Mutations at the interface of a nanobody and a CheW-like protein

The target, a CheW-like domain-containing protein from Gammaproteobacteria: MRSMRRSEPGVQESQAWRLTLGEGVQAAVSERELVHLVETPALLTVPTCPYFCQWVLVWHERLLPTIDLAAWLQGAPTAHGDRTLAGIVAYQSAPDAMPDYGALLLTKIPERLRVTDDQACELPDHPGGWRELAWSCFRQGEATLPILDLPHLFSQGLPNR

The starting nanobody: EVQLLESGGGEVQPGGSLRLSCAASGFTLSDYEMSWYRQAPGKQREWVSYINELGFTWYAESVKGRFTISRDNAKNTLYLQMSSLRAEDTAVYYCAKAKVVISEISNGKEPDVWGQGTLVTVKP

Structure prediction before any mutation:
């Protein structure tokens, strides 16, 4: 685990994880927000939930809300095959609050990244909906990588699309 | 019997450092989510730091970068390393053990056992 580096002068550097949420769909979370990776997660179906959050994930005696962000972005269920990978994320809903946990369905193993403030960019226009999922974005080469707003995703909930 | 005993508090100058210890007995500390809380005079008890059974750590924004939670499993002891201390850090510090709750959305964060506390005073 790495802490955020103190800035003096110049560009602040941070560590992040690149998450692959679906084919062609990538986003980032901070280094400390991804706490575990679960292969072949134990998912329980929740009948009354929308198509993008039909499950809770059983993890270390916890029931975690589980979101398929790629499905939400496309407005329809995805073909995740056997749902073989999930990232366990932790987030604080307020600066002085203990963390809560959630789960994001993934299609590839997360990759570490270094991010600097001068890489900031605007959120992608396509697919639509990133403004509901992300609070910022950064550029890596030709790619843009939205930074997920985890408290919003899990605390406020996403509207149906 | 499950017990938590804090130590290491005392008086310190602004900018100084202290390490608090919390000795656990009656349970294996590394099996549970463990926390530090603090309560300043006239204020509600507030959360300071958290370590889960996997070793991941979290901090309240007011102490981030200055405090470090850790544990020594061989000694069954939780620590809070405090540095760059400020007057507003003056409080009684409590160690807490979370209970495990499976049937709710709760992540087992609510404490079920508290220590008696150790006073930290940062001189003005």
């Amino acid at each position: 685990m790495r802490s955020m580096r103190r800035s003096e002068p110049g560009v602040q550097e941070s560590q992040a994880w690149r998450l692959t949420l679906g084919e062609g769909v990538q986003a980032a979370v901070s280094e400390r927000e991804l706490v575990h990776l679960v292969e072949t997660p134990a998912l329980l179906t929740v009948p009354t939930c929308p198509y993008f959050c039909q499950w809770v994930l059983v993890w270390h005696e916890r029931l975690l809300p589980t979101i398929d962000l790629a499905a939400w972005l496309q407005g329809a269920p995805t073909a995740h095959g056997d749902r073989t990978l999930a990232g366990i994320v932790a987030y604080q809903s307020a600066p002085d609050a203990m963390p809560d946990y959630g789960a994001l369905l993934l299609t590839k193993i997360p990759e570490r990244l270094r991010v600097t403030d001068d890489q900031a960019c605007e959120l992608p226009d396509h697919p639509g909906g990133w403004r509901e999922l992300a609070w910022s974005c950064f550029r890596q080469g030709e790619a843009t990588l939205p930074i997920l707003d985890l408290p919003h995703l899990f605390s406020q909930g996403l509207p149906n699309r | 019997e499950v017990q938590l005993l804090e130590s290491g508090g005392g008086e310190v100058q602004p900018g100084g450092s202290l390490r608090l210890s919390c000795a656990a007995s009656g349970f294996t500390l590394s099996d549970y989510e463990m926390s530090w809380y603090r309560q300043a005079p006239g204020k509600q008890r507030e959360w300071v730091s958290y370590i889960n059974e996997l070793g991941f750590t979290w901090y309240a924004e007011s102490v981030k970068g200055r405090f470090t939670i850790s544990r020594d499993n061989a000694k069954n002891t939780l620590y809070l390393q405090m540095s760059s201390l400020r007057a507003e850090d003056t409080a009684v510090y409590y160690c807490a053990k979370a209970k495990v709750v499976i049937s709710e959305i709760s992540n087992g964060k609510e404490p079920d056992v508290w220590g008696q506390g150790t006073l930290v005073t940062v001189k003005p």

The site combined target strands with neighbouring loops. The target's Gln92 to Tyr101 stretch lay against binder Trp47, Tyr50 and Trp58, while target Val35, Trp59 and His60 met the tip of CDR2. Target Arg62 formed salt bridges with binder Glu33 and Glu53, with CDR3 alongside. Residues are numbered sequentially along each chain, not by an antibody scheme. All structures and effects on binding here are computed estimates, not measurements. Each mutant was built on the best design so far, called the reference, and compared with it.

The predicted effect of F56V+N107E on binding was detrimental. In the starting design, binder Phe56 rested on target Val35, and binder Asn107 lay against target Arg62 and Tyr101, its backbone hydrogen-bonded to the arginine. The mutant could not be placed reliably. Valine may have been too short, or the new charge poorly accommodated, and the starting design remained the reference.

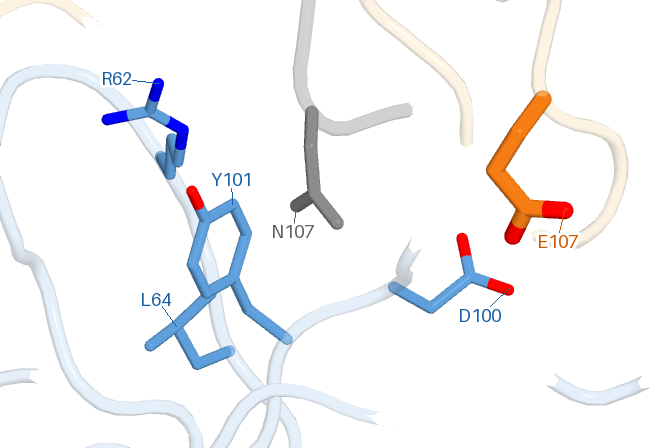
N107E is laid onto the reference pose near target Arg62, Leu64, Asp100 and Tyr101, with the old side chain gray, the new one orange and target residues blue. Dashes in these pictures mark polar contacts in a single prediction; some don't hold up in repeat predictions, and the text doesn't count them.

W58N+K109N was flagged as probably binding far more loosely than the reference. Binder Trp58 had covered target Ala90, Gln92 and Pro99. Binder Lys109 had leaned on target Met98, hydrogen-bonded to the Pro99 backbone and paired with Asp100. No trustworthy pose emerged, but asparagine has neither the broad face of tryptophan nor the reach of lysine, so either loss could have mattered.

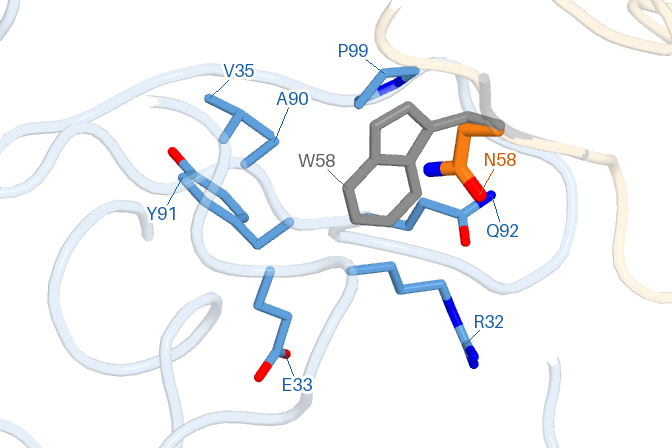
W58N is laid onto the reference pose among target residues including Ala90, Gln92 and Pro99.

If tested, A98L+E104G should come out far ahead of the reference. In CDR3, Ala98 had made no consistent contact, whereas leucine reached target Met98, a good hydrophobic partner. Binder position 104 only grazed target Leu63 before and after. Elsewhere, binder Ile105 gained contact with target Val46, binder Val100 and Ile102 left target Glu61, and binder Lys109 lost its salt bridge to target Asp100. The added packing was a plausible cause, though glycine may also have let the loop settle differently. Both mutations were carried forward.

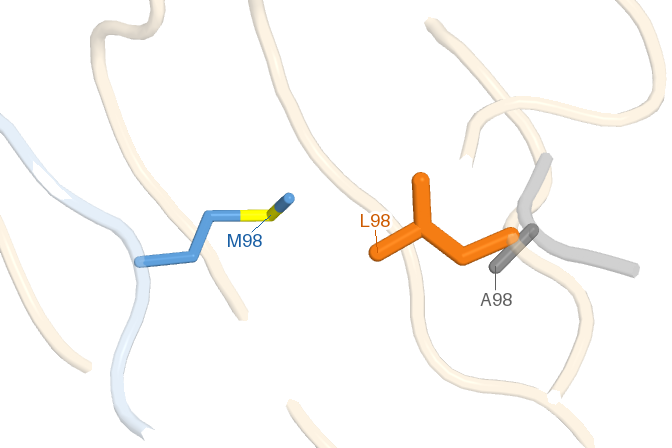
A98L is shown beside target Met98.

N52V+Y59F behaved in the prediction as a severely compromised binder, with no dependable pose. Binder Asn52 had hydrogen-bonded to target Tyr101, which a valine side chain cannot do. Binder Tyr59 had bonded to target Gln92 through its own backbone, which phenylalanine could in principle still do. That made position 52 the likelier cause, although the pair did not separate the effects.

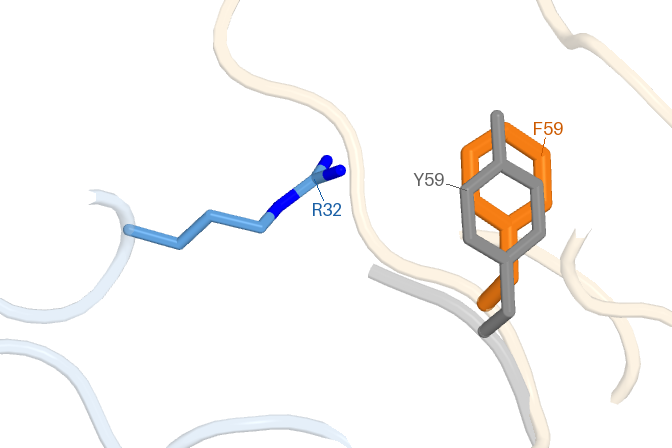
Y59F is shown near target Arg32.

The computed effect of I105G+S106G on binding was neutral. Binder Ile105 had touched target Val46 and binder Ser106 had brushed target Leu63, while neither glycine held a steady contact. Binder Trp58 also lost its contact with target Tyr91. These CDR3 side chains apparently contributed little, and the reference stayed as it was.

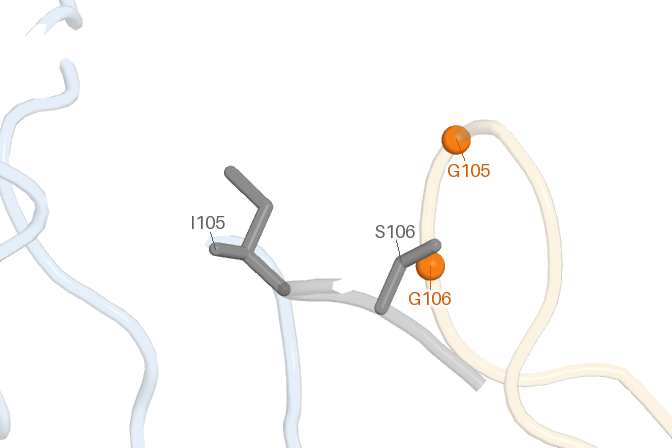
I105G+S106G is shown with the old binder laid onto the new pose and no target residue close enough to draw.

N52K+W58N was predicted to be much looser than the reference. The mutations removed the binder amide that bonded to target Tyr101 and the indole that by then spanned target Arg32, Ala90, Tyr91, Gln92 and Pro99. The resulting complex was too uncertain to interpret. Both positions had appeared in earlier large losses, suggesting that they mattered, though neither had been changed alone.

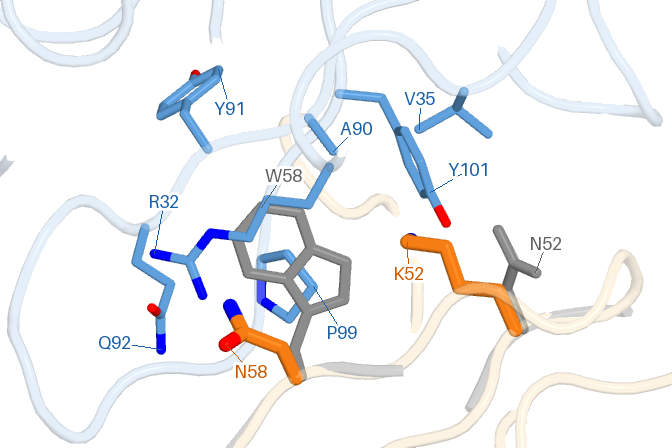
N52K+W58N is laid onto the reference pose near target residues including Arg32, Gln92, Pro99 and Tyr101.

In a binding test, L54Q+I102L would be expected to fall behind the reference. Binder Leu54 had nestled against target His36, Trp59 and His60, and glutamine exchanged that packing for a hydrogen bond to the target Val35 backbone. Binder position 102 still only skimmed target Glu61 and Leu63. Nearby, binder Phe56 moved from target Val35 to Glu31, and binder Glu33 replaced Asn52 as the partner of target Tyr101. Binder Glu53 lost target Arg62, while the binder Thr57 backbone bonded to target Arg32. The new polar contacts seemingly did not make up for a hydrophobic side chain against the target's rings.

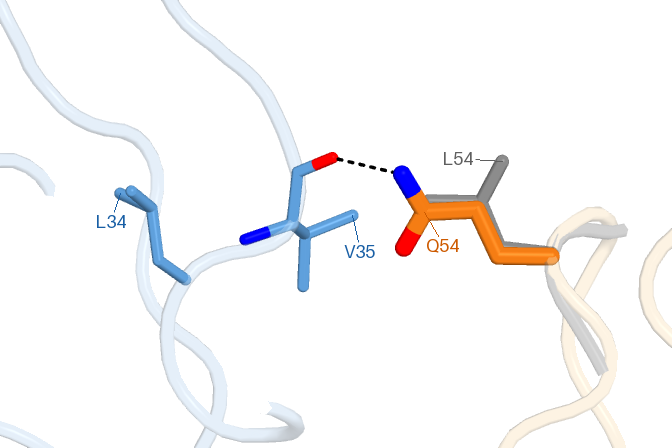
L54Q is shown near target Leu34 and Val35, with the old binder laid onto the new pose.

V100I+K109Q was modelled as an improved binder. Binder Val100 had touched target Arg62, and the larger isoleucine reached target Glu61 as well. Binder Gln109 kept the lysine's contacts with target Met98 and the Pro99 backbone and added a hydrogen bond to target Arg62. A neutral amide can accept a bond from arginine where lysine cannot, which may have helped, as may the extra packing. Although binder Glu53 lost its salt bridge to target Arg62 and binder Ile105 left target Val46, this mutant became the reference.

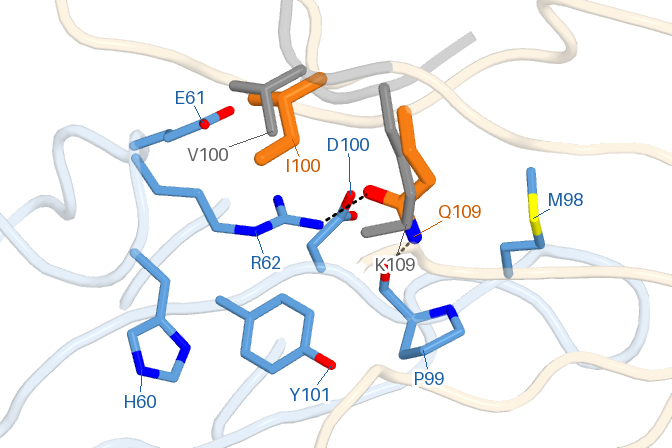
V100I+K109Q is shown with target residues including Glu61, Arg62, Met98 and Pro99.

The predicted effect of L54F+I100L was strongly detrimental. Binder Phe54 still met target Trp59 and His60, and binder Leu100 still met target Glu61 and Arg62, so the direct contacts did not explain the drop. However, binder Tyr50 and Gln109 both came away from target Met98, and Gln109 lost its bond to target Arg62, which paired with binder Glu53 again. The altered side-chain shapes may have disturbed the neighbouring interface.

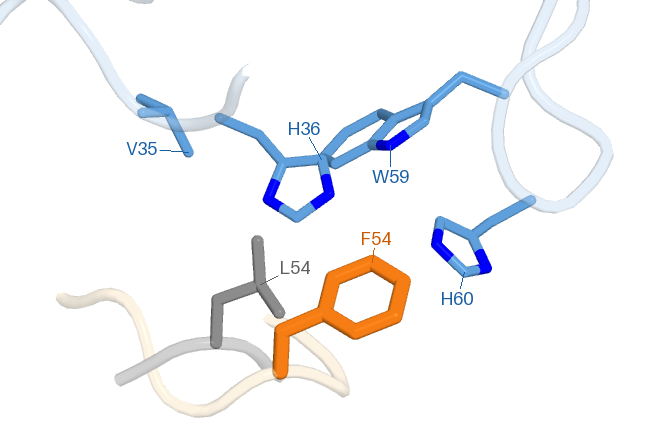
L54F is shown with target Val35, His36, Trp59 and His60.

Y50V+I100F registered as probably looser than the reference in the prediction. Binder Tyr50 had lain on target Met98 and Pro99 and hydrogen-bonded to Tyr101, but valine kept only the proline contact. Binder Phe100 touched target Arg62 and Leu63 instead of Glu61 and Arg62. Target Arg62 again exchanged binder Gln109 for Glu53, and the binder backbone lost the bond from Tyr59 to target Gln92 while gaining one from Thr57 to target Arg32. Losing the tyrosine's ring and hydroxyl was a plausible cost, as was the bulk at position 100.

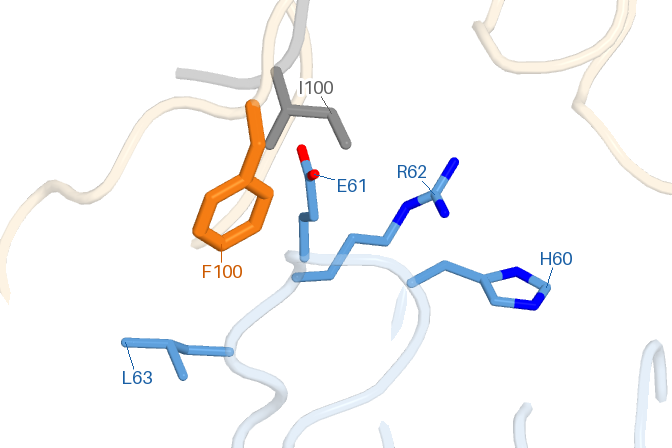
I100F is shown beside target His60, Glu61, Arg62 and Leu63.

If tested, L54S+Q109P should finish far behind the reference. Binder Ser54 made no lasting contact where leucine had met target Trp59 and His60. Binder Pro109 still touched target Met98 but, lacking both a side-chain amide and a backbone NH, made no hydrogen bond to target Arg62 or Pro99. The bond from binder Tyr59 to target Gln92 also went. Damage in separate parts of the interface probably added up.

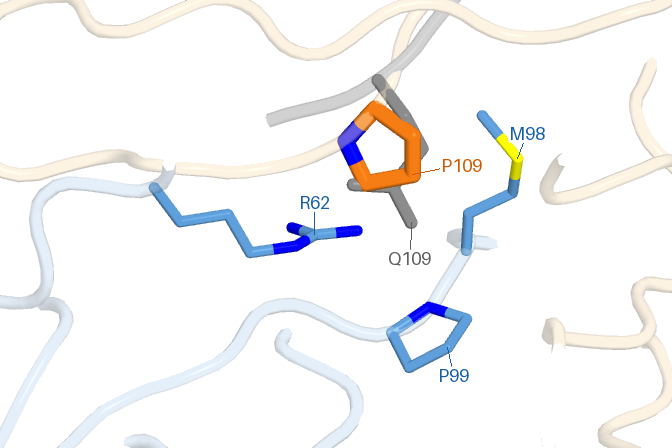
Q109P is shown with target Arg62, Met98 and Pro99.

E33D+W58Y behaved computationally as a binder equivalent to the reference. Binder Asp33 preserved the salt bridge to target Arg62 despite its shorter reach. Binder Tyr58 stayed on target Ala90 and Pro99, gave up packing against Arg32 and Gln92, and hydrogen-bonded to the Arg32 backbone. A close approach of like charges, binder Lys64 and target Arg32, also disappeared. Keeping an acid and an aromatic ring seemed sufficient here, but the mutations were not carried forward.

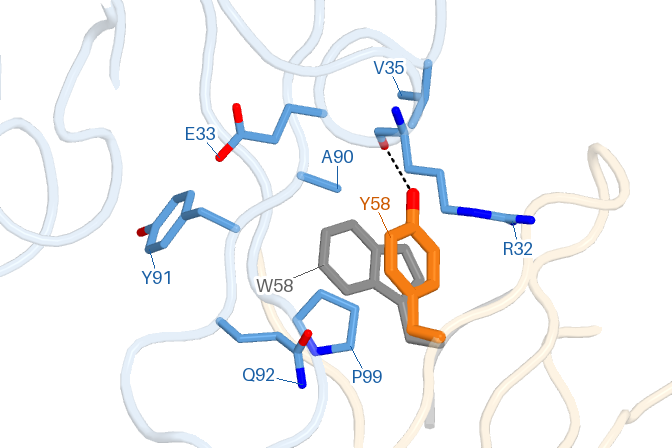
W58Y is shown among target residues including Arg32, Ala90, Gln92 and Pro99.

The modelled effect of E33W+N107A on binding was severely detrimental. Binder Glu33 had paired with target Arg62, and binder Asn107 had hydrogen-bonded to the target Leu63 backbone. No reliable pose was found, but neither new side chain could reproduce those interactions, and tryptophan might also have crowded the arginine.

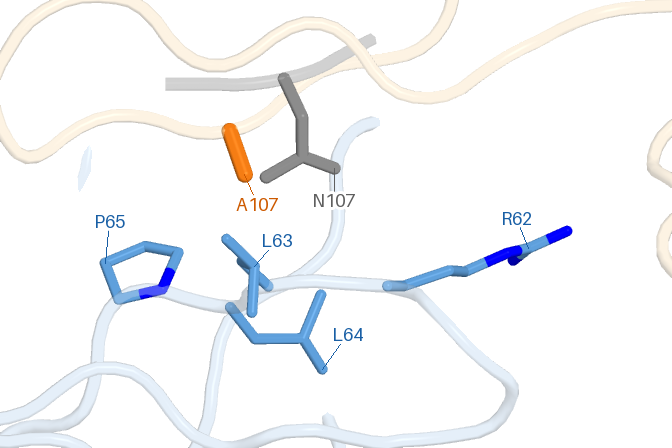
N107A is shown beside target Arg62, Leu63, Leu64 and Pro65.

I102V+I105R was predicted to be essentially indistinguishable from the reference. Binder Val102 retained the isoleucine's contact with target Leu63. Binder position 105 stayed marginal, brushing target Val56, Leu63 and Pro65 as isoleucine and Cys49 and Pro65 as arginine. As with the earlier glycine, this suggested a tolerant position at the rim, and the reference was kept.

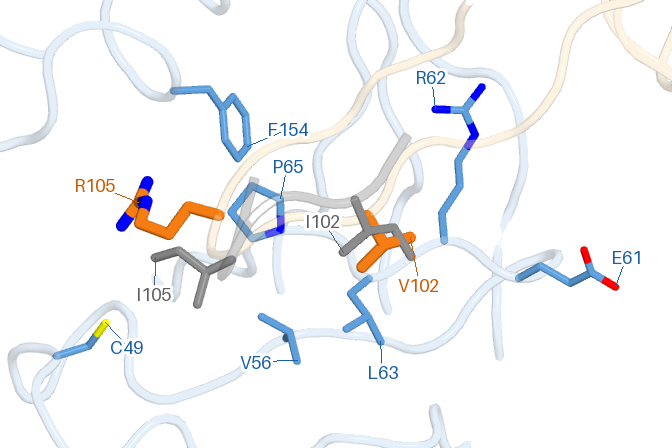
I102V+I105R is shown with target residues including Cys49, Val56, Leu63 and Pro65.

Put to a test, F56L+W58Y would be expected to trail the reference. Binder Leu56 still touched target Val35. Binder Tyr58 held target Gln92 and Pro99 but lost Arg32 and Ala90, without the hydrogen bond it had made alongside E33D. The binder Thr57 backbone bonded to target Arg32, binder Lys64 no longer crowded that arginine, and binder Ile105 regained target Val46, evidently without compensating. Since Tyr58 had been tolerated before, suspicion fell on Leu56 or on shrinking both neighbours together.

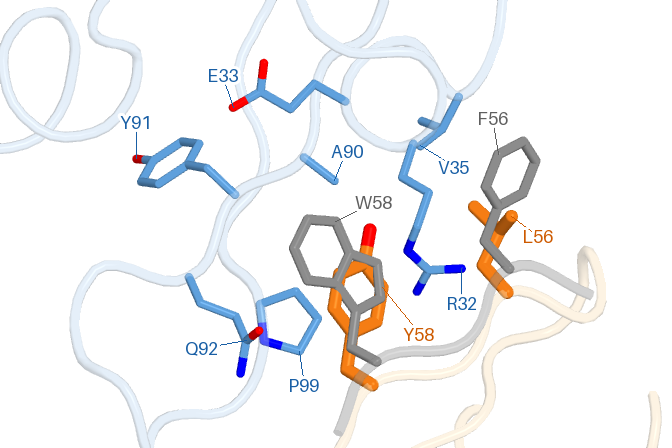
F56L+W58Y is shown with target residues including Arg32, Val35, Ala90, Gln92 and Pro99.

The best design overall was A98L+E104G+V100I+K109Q, predicted to bind far better than the start: EVQLLESGGGEVQPGGSLRLSCAASGFTLSDYEMSWYRQAPGKQREWVSYINELGFTWYAESVKGRFTISRDNAKNTLYLQMSSLRAEDTAVYYCAKLKIVISGISNGQEPDVWGQGTLVTVKP

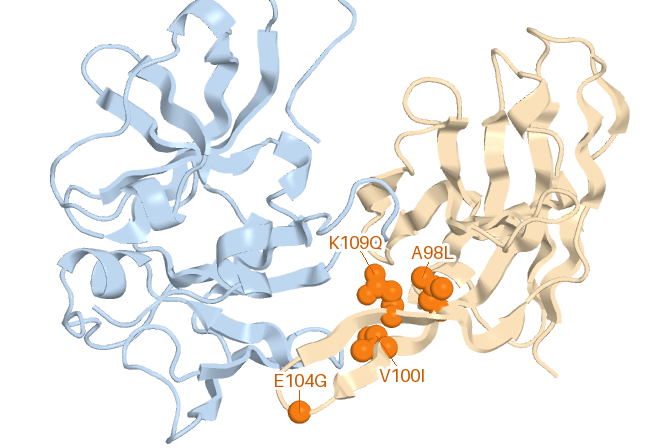
The whole final complex is shown with the target pale blue, the binder pale orange and the side chains that differ from the start as orange spheres.

Because the mutations came in pairs, the preferences at single positions remain inferences. Along the target's Ala90 to Tyr101 stretch, the predictions favored a hydrophobic, largely aromatic binder surface: Tyr50, tryptophan or in some settings tyrosine at 58, and Leu98 against target Met98, beside the unvaried Trp47. They also favored binder Leu54 against target Trp59 and His60, binder Phe56 on target Val35, and binder Ile100 against target Glu61 and Arg62. The preferred polar groups on the binder were an acid at 33 and glutamine at 109 for target Arg62, Asn52 for target Tyr101, and Asn107 for the target Leu63 backbone.

Glycine at binder position 104 accompanied the large gain, position 102 accepted valine, and positions 105 and 106 tolerated change. The predictions disfavored mutants that put non-aromatic residues at 50, 56 or 58, made 54 polar or bulkier, placed leucine or phenylalanine at 100, or removed the charge and hydrogen-bonding groups that met target Arg62, Leu63 and Tyr101.